User: The target is a DUF3263 domain-containing protein from Actinomycetota. Its site is a largely helical surface that mixes charged and polar side chains with hydrophobic ones. The binder is a nanobody, and numbering is sequential along each chain.

Target: MSYPQDFAAAAEASGIDVRAQQILDFEREWWRYAGAKEQAVKEQFDLSPTRYYQLLNRVIDDEAALAYDPMLVKRLRRLRAARQRQRAENRLGADAR

Starting nanobody: QVQLVESGGGLVQPGGSLRLSCAASGSTSGIASMGWYRQAPGEQRESVASMGRGGLASYADSVKGRFTISRDNAKNTVALQMNSLKPEDTAVYYCHAWDVNRDSDVDYWGQGTQVTVSS

How should I read the outcomes?

Reply: Every structure and binding outcome here is predicted from a modelled complex, and none is measured. Each variant is built on the incumbent, the best design so far, and compared with it. Replacements are always in the binder.

User: Comment on whether G55N, R102H, D105W and D107S favour binding. Gly55 grazes target Gln44, and Arg102's backbone hydrogen-bonds to target Arg51. Asp105 forms salt bridges with target Arg51 and Arg58, and Asp107 with target Arg19.

Reply: They strongly disfavour predicted binding, and no reliable pose emerges. Removing both acids that face these arginines is a plausible cause, though no replacement is isolated.

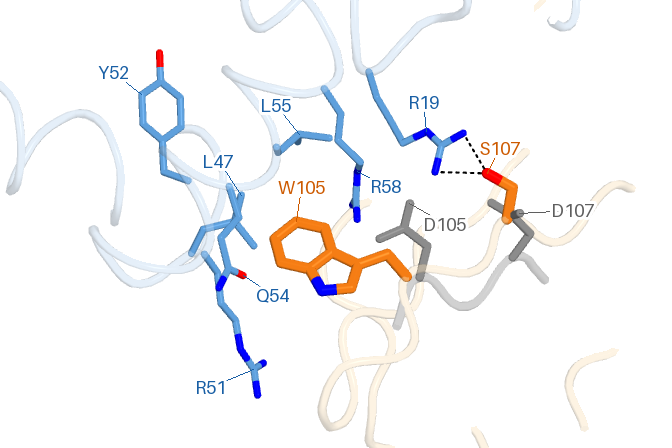
D105W and D107S near target Arg19, Arg51 and Arg58, with old side chains gray, new ones orange and target residues blue. Here and below, any dashes link polar atoms that lie close in one sampled model; the text goes by what most predictions agree on, which may be fewer bonds.

User: What's the outcome of G52L, R53K and D105E? Gly52 brushes target Gln22 and Gln44. Arg53 pairs backbones with target Gln44 and rests against Asp46, while Asp105 has its salt bridges.

Reply: A predicted improvement, making this the incumbent. Leu52 packs against target Gln22, Gln44 and Phe45, Lys53 adds a salt bridge to target Asp46, and Glu105 keeps both arginine partners. Filled space and better charge pairing may outweigh the contacts with target Asp17 and Val18 lost as the pose shifts.

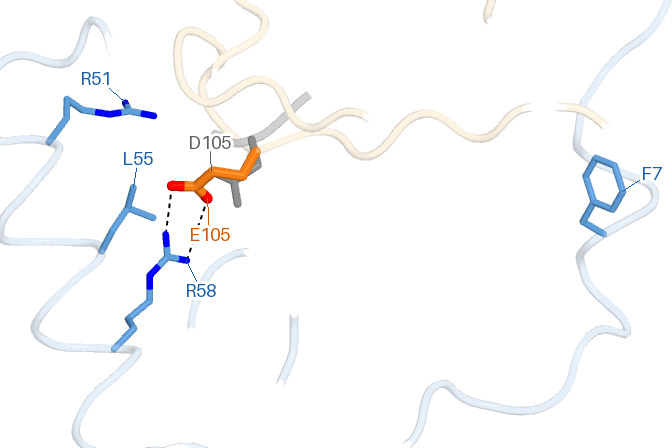
D105E beside target Arg51, Leu55 and Arg58.

User: If L56P, S58I, W98F and N101D go in, what happens? Leu56 lies against target Asp25 and Phe26, with a backbone bond to Gln44. Ser58 touches target Gln21 and hydrogen-bonds to Asp25. Trp98 contacts target Arg19, Phe45 and Gln22, and Asn101 skims target Asp46 and Leu47.

Reply: Predicted binding decreases sharply, with no dependable pose. Proline may distort CDR2, and phenylalanine cannot make tryptophan's side-chain hydrogen bond.

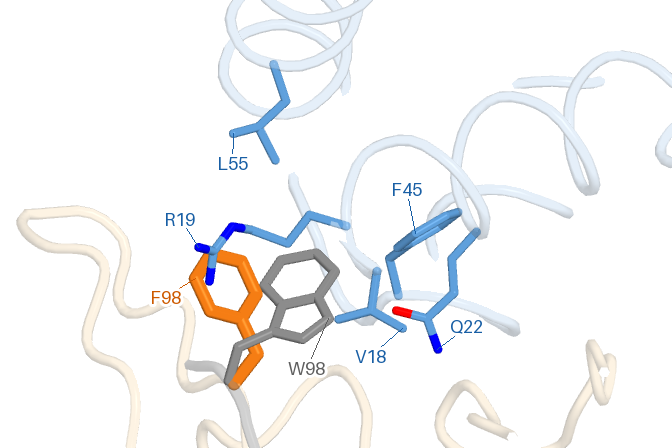
Overlay of W98F near target Arg19, Gln22 and Phe45.

User: Suppose S33H and L56I are introduced. Ser33 hydrogen-bonds to target Gln22, and Leu56 sits against target Asp25 and Phe26.

Reply: Binding is expected to weaken greatly. His33 keeps the bond and reaches target Arg19, while Ile56 moves to target Tyr33 and Gln44. In the shifted pose, binder Ser58 loses target Gln21 and Asp25, and Gly54 loses a bond to target Gln44. Either replacement could be unseating CDR2.

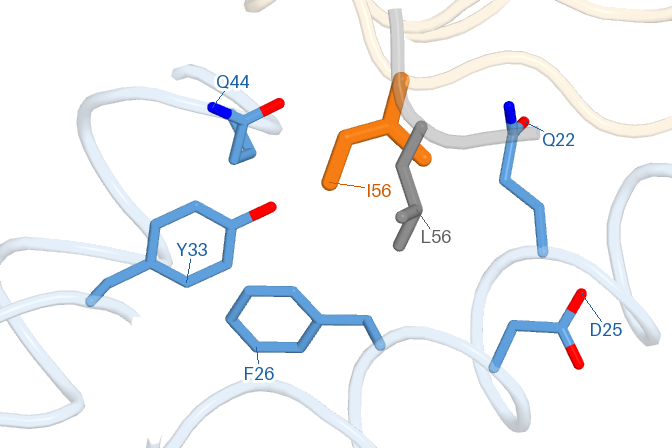
L56I among target Asp25, Phe26, Tyr33 and Gln44.

User: Comment on S50L with E105Q. Ser50 hydrogen-bonds to target Gln22, and Glu105 pairs with target Arg51 and Arg58.

Reply: They heavily disfavour predicted binding, leaving the pose uncertain. Leucine may crowd the interface, and neutral glutamine cannot form salt bridges.

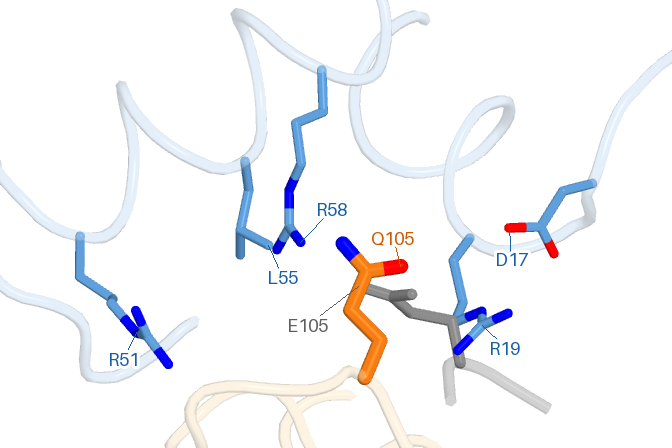
E105Q near target Arg51 and Arg58.

User: What's the outcome of L52G, K53P, G54S and L56F? Leu52 packs against target Gln22, Gln44 and Phe45, and Lys53 pairs with target Asp46. Gly54 bonds to the backbone of target Glu43 and Gln44, and Leu56 touches target Asp25 and Phe26.

Reply: A large predicted reduction, without a trustworthy pose. Leucine's packing and lysine's charge go together, and proline may disrupt the backbone pairing.

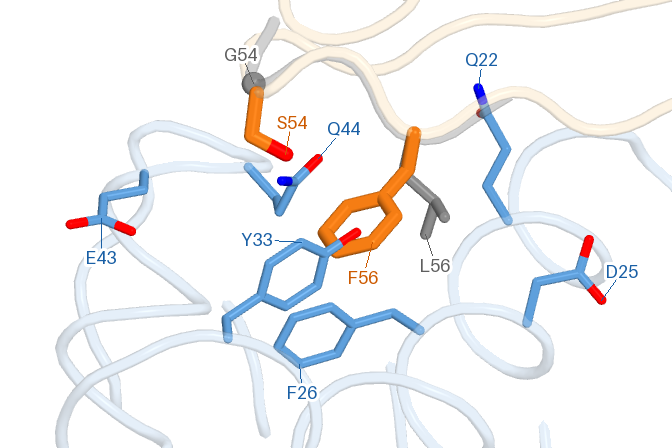
Overlay of L56F and G54S near target Phe26, Glu43 and Gln44.

User: If G54L, G55A, S58T and D107L go in, what happens? Both glycines adjoin target Gln44, Ser58 bonds to target Asp25, and Asp107 pairs with target Arg19.

Reply: Predicted binding falls steeply, and the model cannot place the binder with confidence. The CDR2 turn may need glycine's flexibility, but losing the salt bridge could matter too.

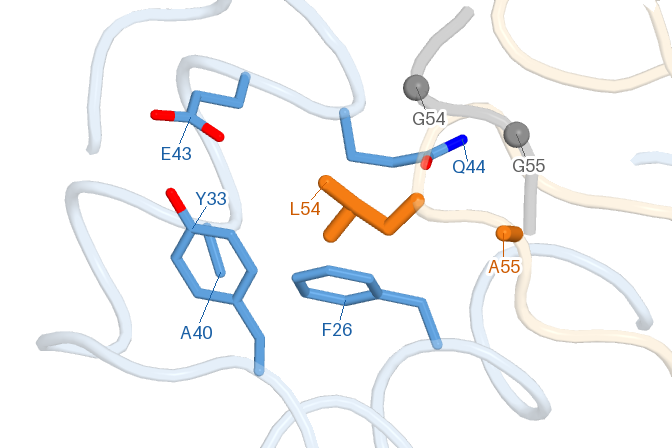
G54L and G55A near target Tyr33, Glu43 and Gln44.

User: Suppose L52I and L56I are introduced. Leu52 rests on target Gln22, Gln44 and Phe45, and Leu56 on target Asp25 and Phe26.

Reply: Binding is expected to weaken badly, with no reliable pose. Isoleucine matches leucine in size but branches nearer the backbone, so shape seems to matter at one or both positions.

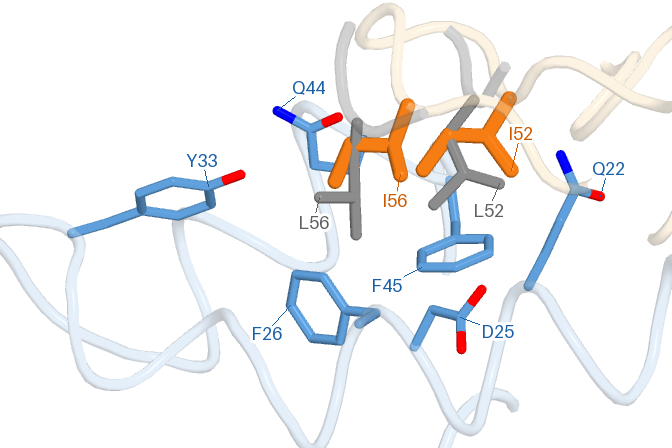
L56I and L52I near target Gln22, Phe26 and Phe45.

User: Comment on G54H with E105Q. Gly54 pairs with the backbone of target Glu43 and Gln44, and Glu105 with target Arg51 and Arg58.

Reply: They strongly disfavour predicted binding, and the pose is unresolved. Both changes touch positions altered in earlier poor variants, so added bulk and lost charge remain inseparable explanations.

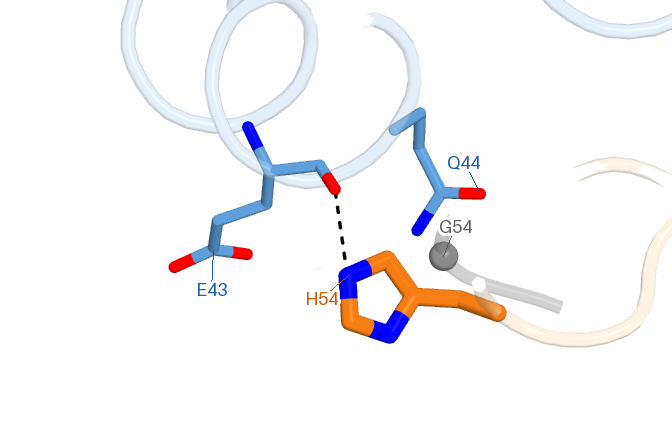
G54H beside target Glu43 and Gln44.

User: What's the outcome of S58A, N101Q, R102E and V106R? Ser58 contacts target Gln21 and Asp25. Asn101 skims target Asp46 and Leu47, Arg102 grazes target Arg51, and Val106 has no steady partner.

Reply: A predicted improvement, and all four carry forward. Ala58 packs against target Gln22, Gln101's backbone bonds to target Arg51, and Glu102 bonds to target Ser48. Arg106 makes no lasting contact. The pose shifts, and the framework gains hydrogen bonds to target Asp17, Val18 and Arg19. Swapping a positive charge for a negative one near target Arg51 may help, and the side-chain bond to Asp25 appears dispensable.

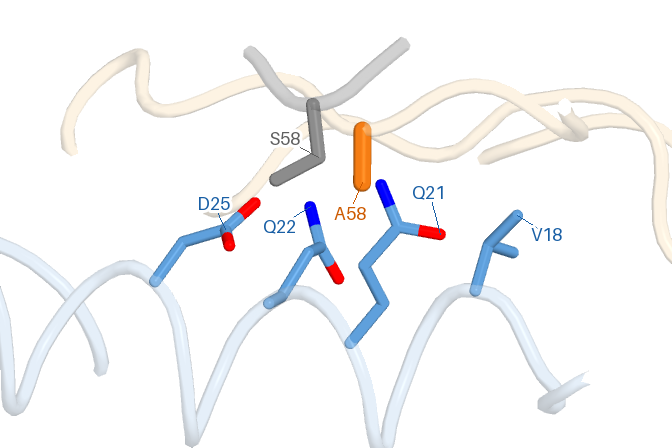
S58A near target Gln21, Gln22 and Asp25.

User: If M51K, G54D and Y59I go in, what happens? Met51 brushes target Gln22, while the backbones of Gly54 and Tyr59 bond to target Gln44 and Gln21, respectively.

Reply: Predicted binding decreases greatly, with no credible pose. Aspartate may strain the turn, and lysine could disturb the nanobody's fold.

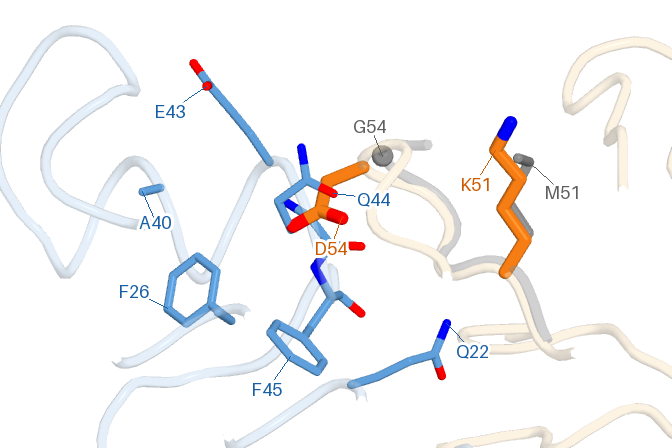
Overlay of G54D and M51K near target Gln22, Glu43 and Gln44.

User: Suppose S50D, M51E, Y59I and D107I are introduced. Ser50 touches target Val18 and bonds to Gln22, which Met51 grazes. Tyr59 bonds to target Gln21, and Asp107 pairs with target Arg19.

Reply: Binding is expected to weaken substantially. The nanobody docks differently, with Asp50 pairing with target Arg75, Ile107 touching target Trp31, and the other two lacking steady contacts. Burying an acid while losing a salt bridge may make the original site unfavourable.

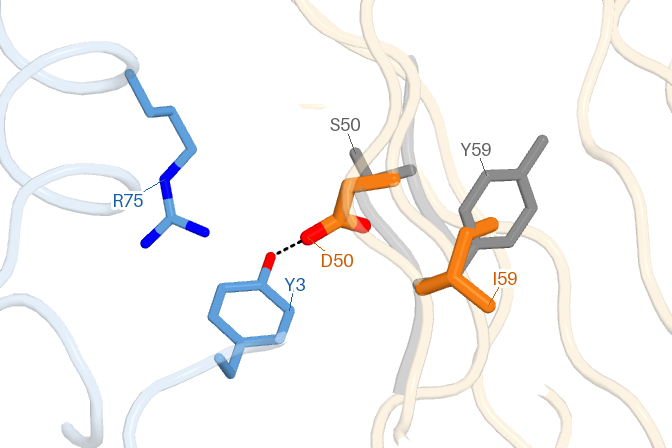
Overlay of S50D and Y59I with target Tyr3 and Arg75.

User: Comment on S50T with G55S. Ser50 contacts target Val18 and Gln22, and Gly55 grazes target Gln44.

Reply: They neither favour nor disfavour predicted binding, so the incumbent stays. Thr50 packs against target Val18 and Arg19 but drops the Gln22 bonds, perhaps an even trade. Ser55 still only grazes the target, suggesting that this position accepts a small side chain.

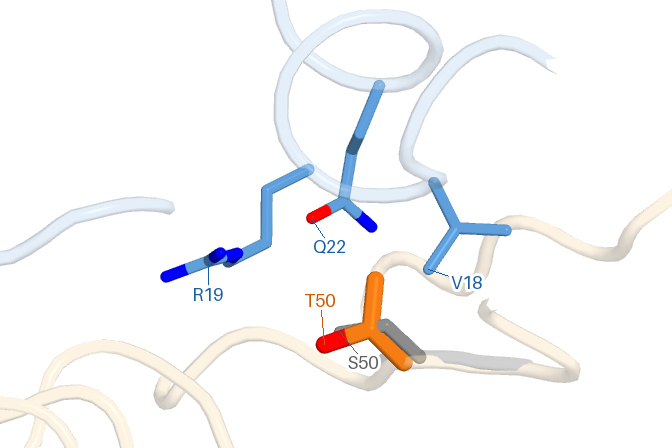
S50T beside target Val18, Arg19 and Gln22.

User: What's the outcome of G30N and S50G? Gly30 has no steady contact, and Ser50 touches target Val18 and bonds to Gln22.

Reply: A predicted improvement, giving a new incumbent. Gly50 keeps the backbone bond to target Gln22, which also gains a bond from binder Ser33 and packing from Leu56, though Leu56's backbone bond to it goes. Removing the side chain may let the surfaces settle closer. Asn30 has no steady contact, but an indirect contribution is possible.

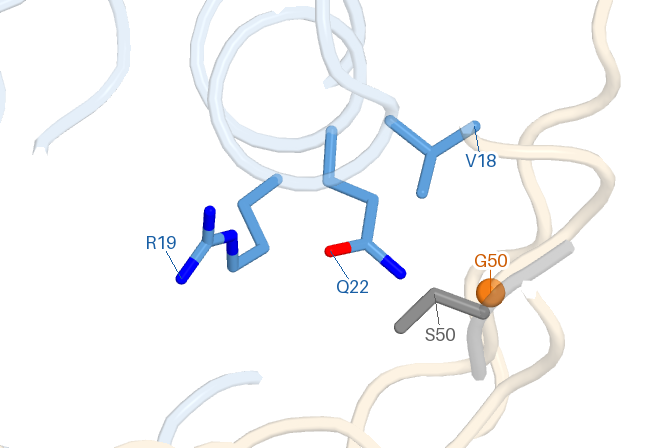
S50G beside target Val18, Arg19 and Gln22.

User: If K53R, G54D, G55L and D107T go in, what happens? Lys53 pairs with target Asp46, Gly54 bonds to target Gln44, Gly55 brushes it, and Asp107 pairs with target Arg19.

Reply: Predicted binding drops sharply, with no convincing pose. The starting design accommodates Arg53, so the lost glycines or salt bridge are likelier causes.

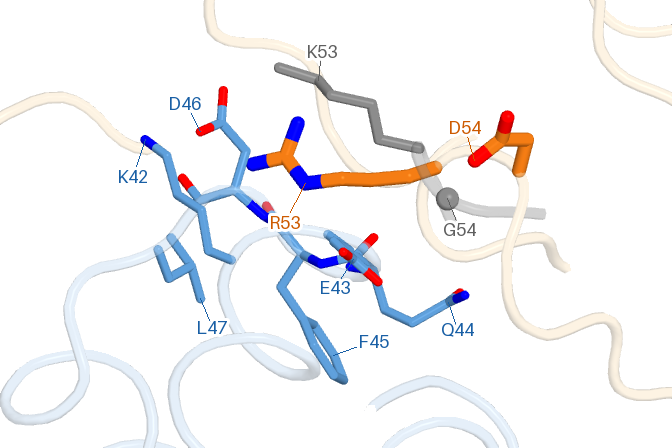
Overlay of K53R and G54D near target Glu43, Gln44 and Asp46.

User: Suppose S33L, G50P, L56T and H96Y are introduced. Ser33 and Gly50 bond to target Gln22, Leu56 packs against target Gln22, Phe26 and Tyr33, and His96 rests on target Arg19.

Reply: Binding is expected to weaken severely. The binder relocates, with Leu33 and Pro50 at target Pro70, Tyr96 at target Met71 and Lys74, and Thr56 making only glancing contacts. Dismantling the network around target Gln22 probably contributes.

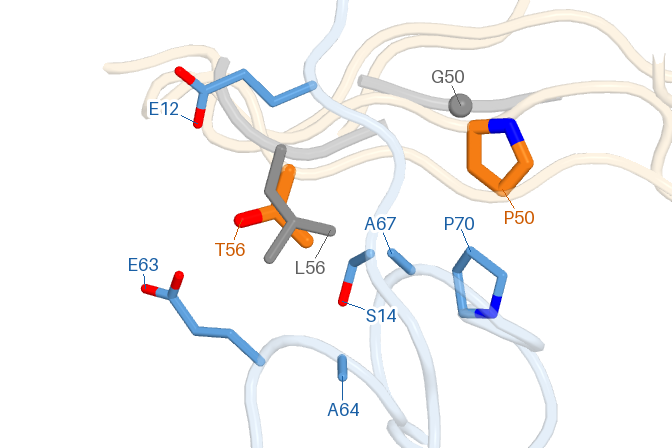
Overlay of L56T and G50P near target Glu63, Ala67 and Pro70.

User: Which design comes out best overall?

Reply: The incumbent carrying G30N, S50G, G52L, R53K, S58A, N101Q, R102E, D105E and V106R. Its predicted binding is far better than the starting design's, and its interface is modelled with confidence.

Final nanobody: QVQLVESGGGLVQPGGSLRLSCAASGSTSNIASMGWYRQAPGEQRESVAGMLKGGLAAYADSVKGRFTISRDNAKNTVALQMNSLKPEDTAVYYCHAWDVQEDSERDYWGQGTQVTVSS

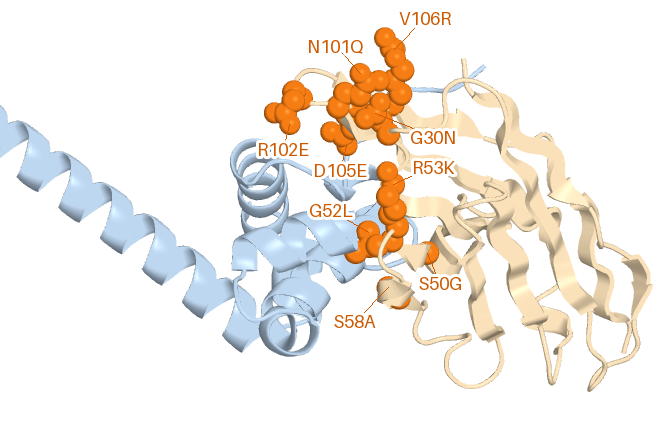
The whole final complex, with the target pale blue, the binder pale orange and side chains that differ from the start as orange spheres.

User: What does this target want from a binder?

Reply: The predictions favour a closely fitting CDR2. Binder Leu52 and Leu56 cover target Phe45, Phe26 and Tyr33, while Lys53 and Gly54 pair with the backbone of target Gln44. Small residues at binder positions 33, 50 and 58 suit the surface around target Val18, Gln21 and Gln22.

They also favour complementary charges: binder Lys53 for target Asp46, and acids at binder positions 105 and 107 for target Arg58 and Arg19. Binder Tyr37 adds hydrogen bonds to target Asp17 and Arg19, while Trp98 and Val100 supply hydrophobic packing near target Leu55 and Leu47.

They argue against replacing binder Gly54 or either leucine, putting anything much larger than threonine at position 50, or neutralising those acids. Since replacements always come in groups, these preferences are inferences from recurring patterns.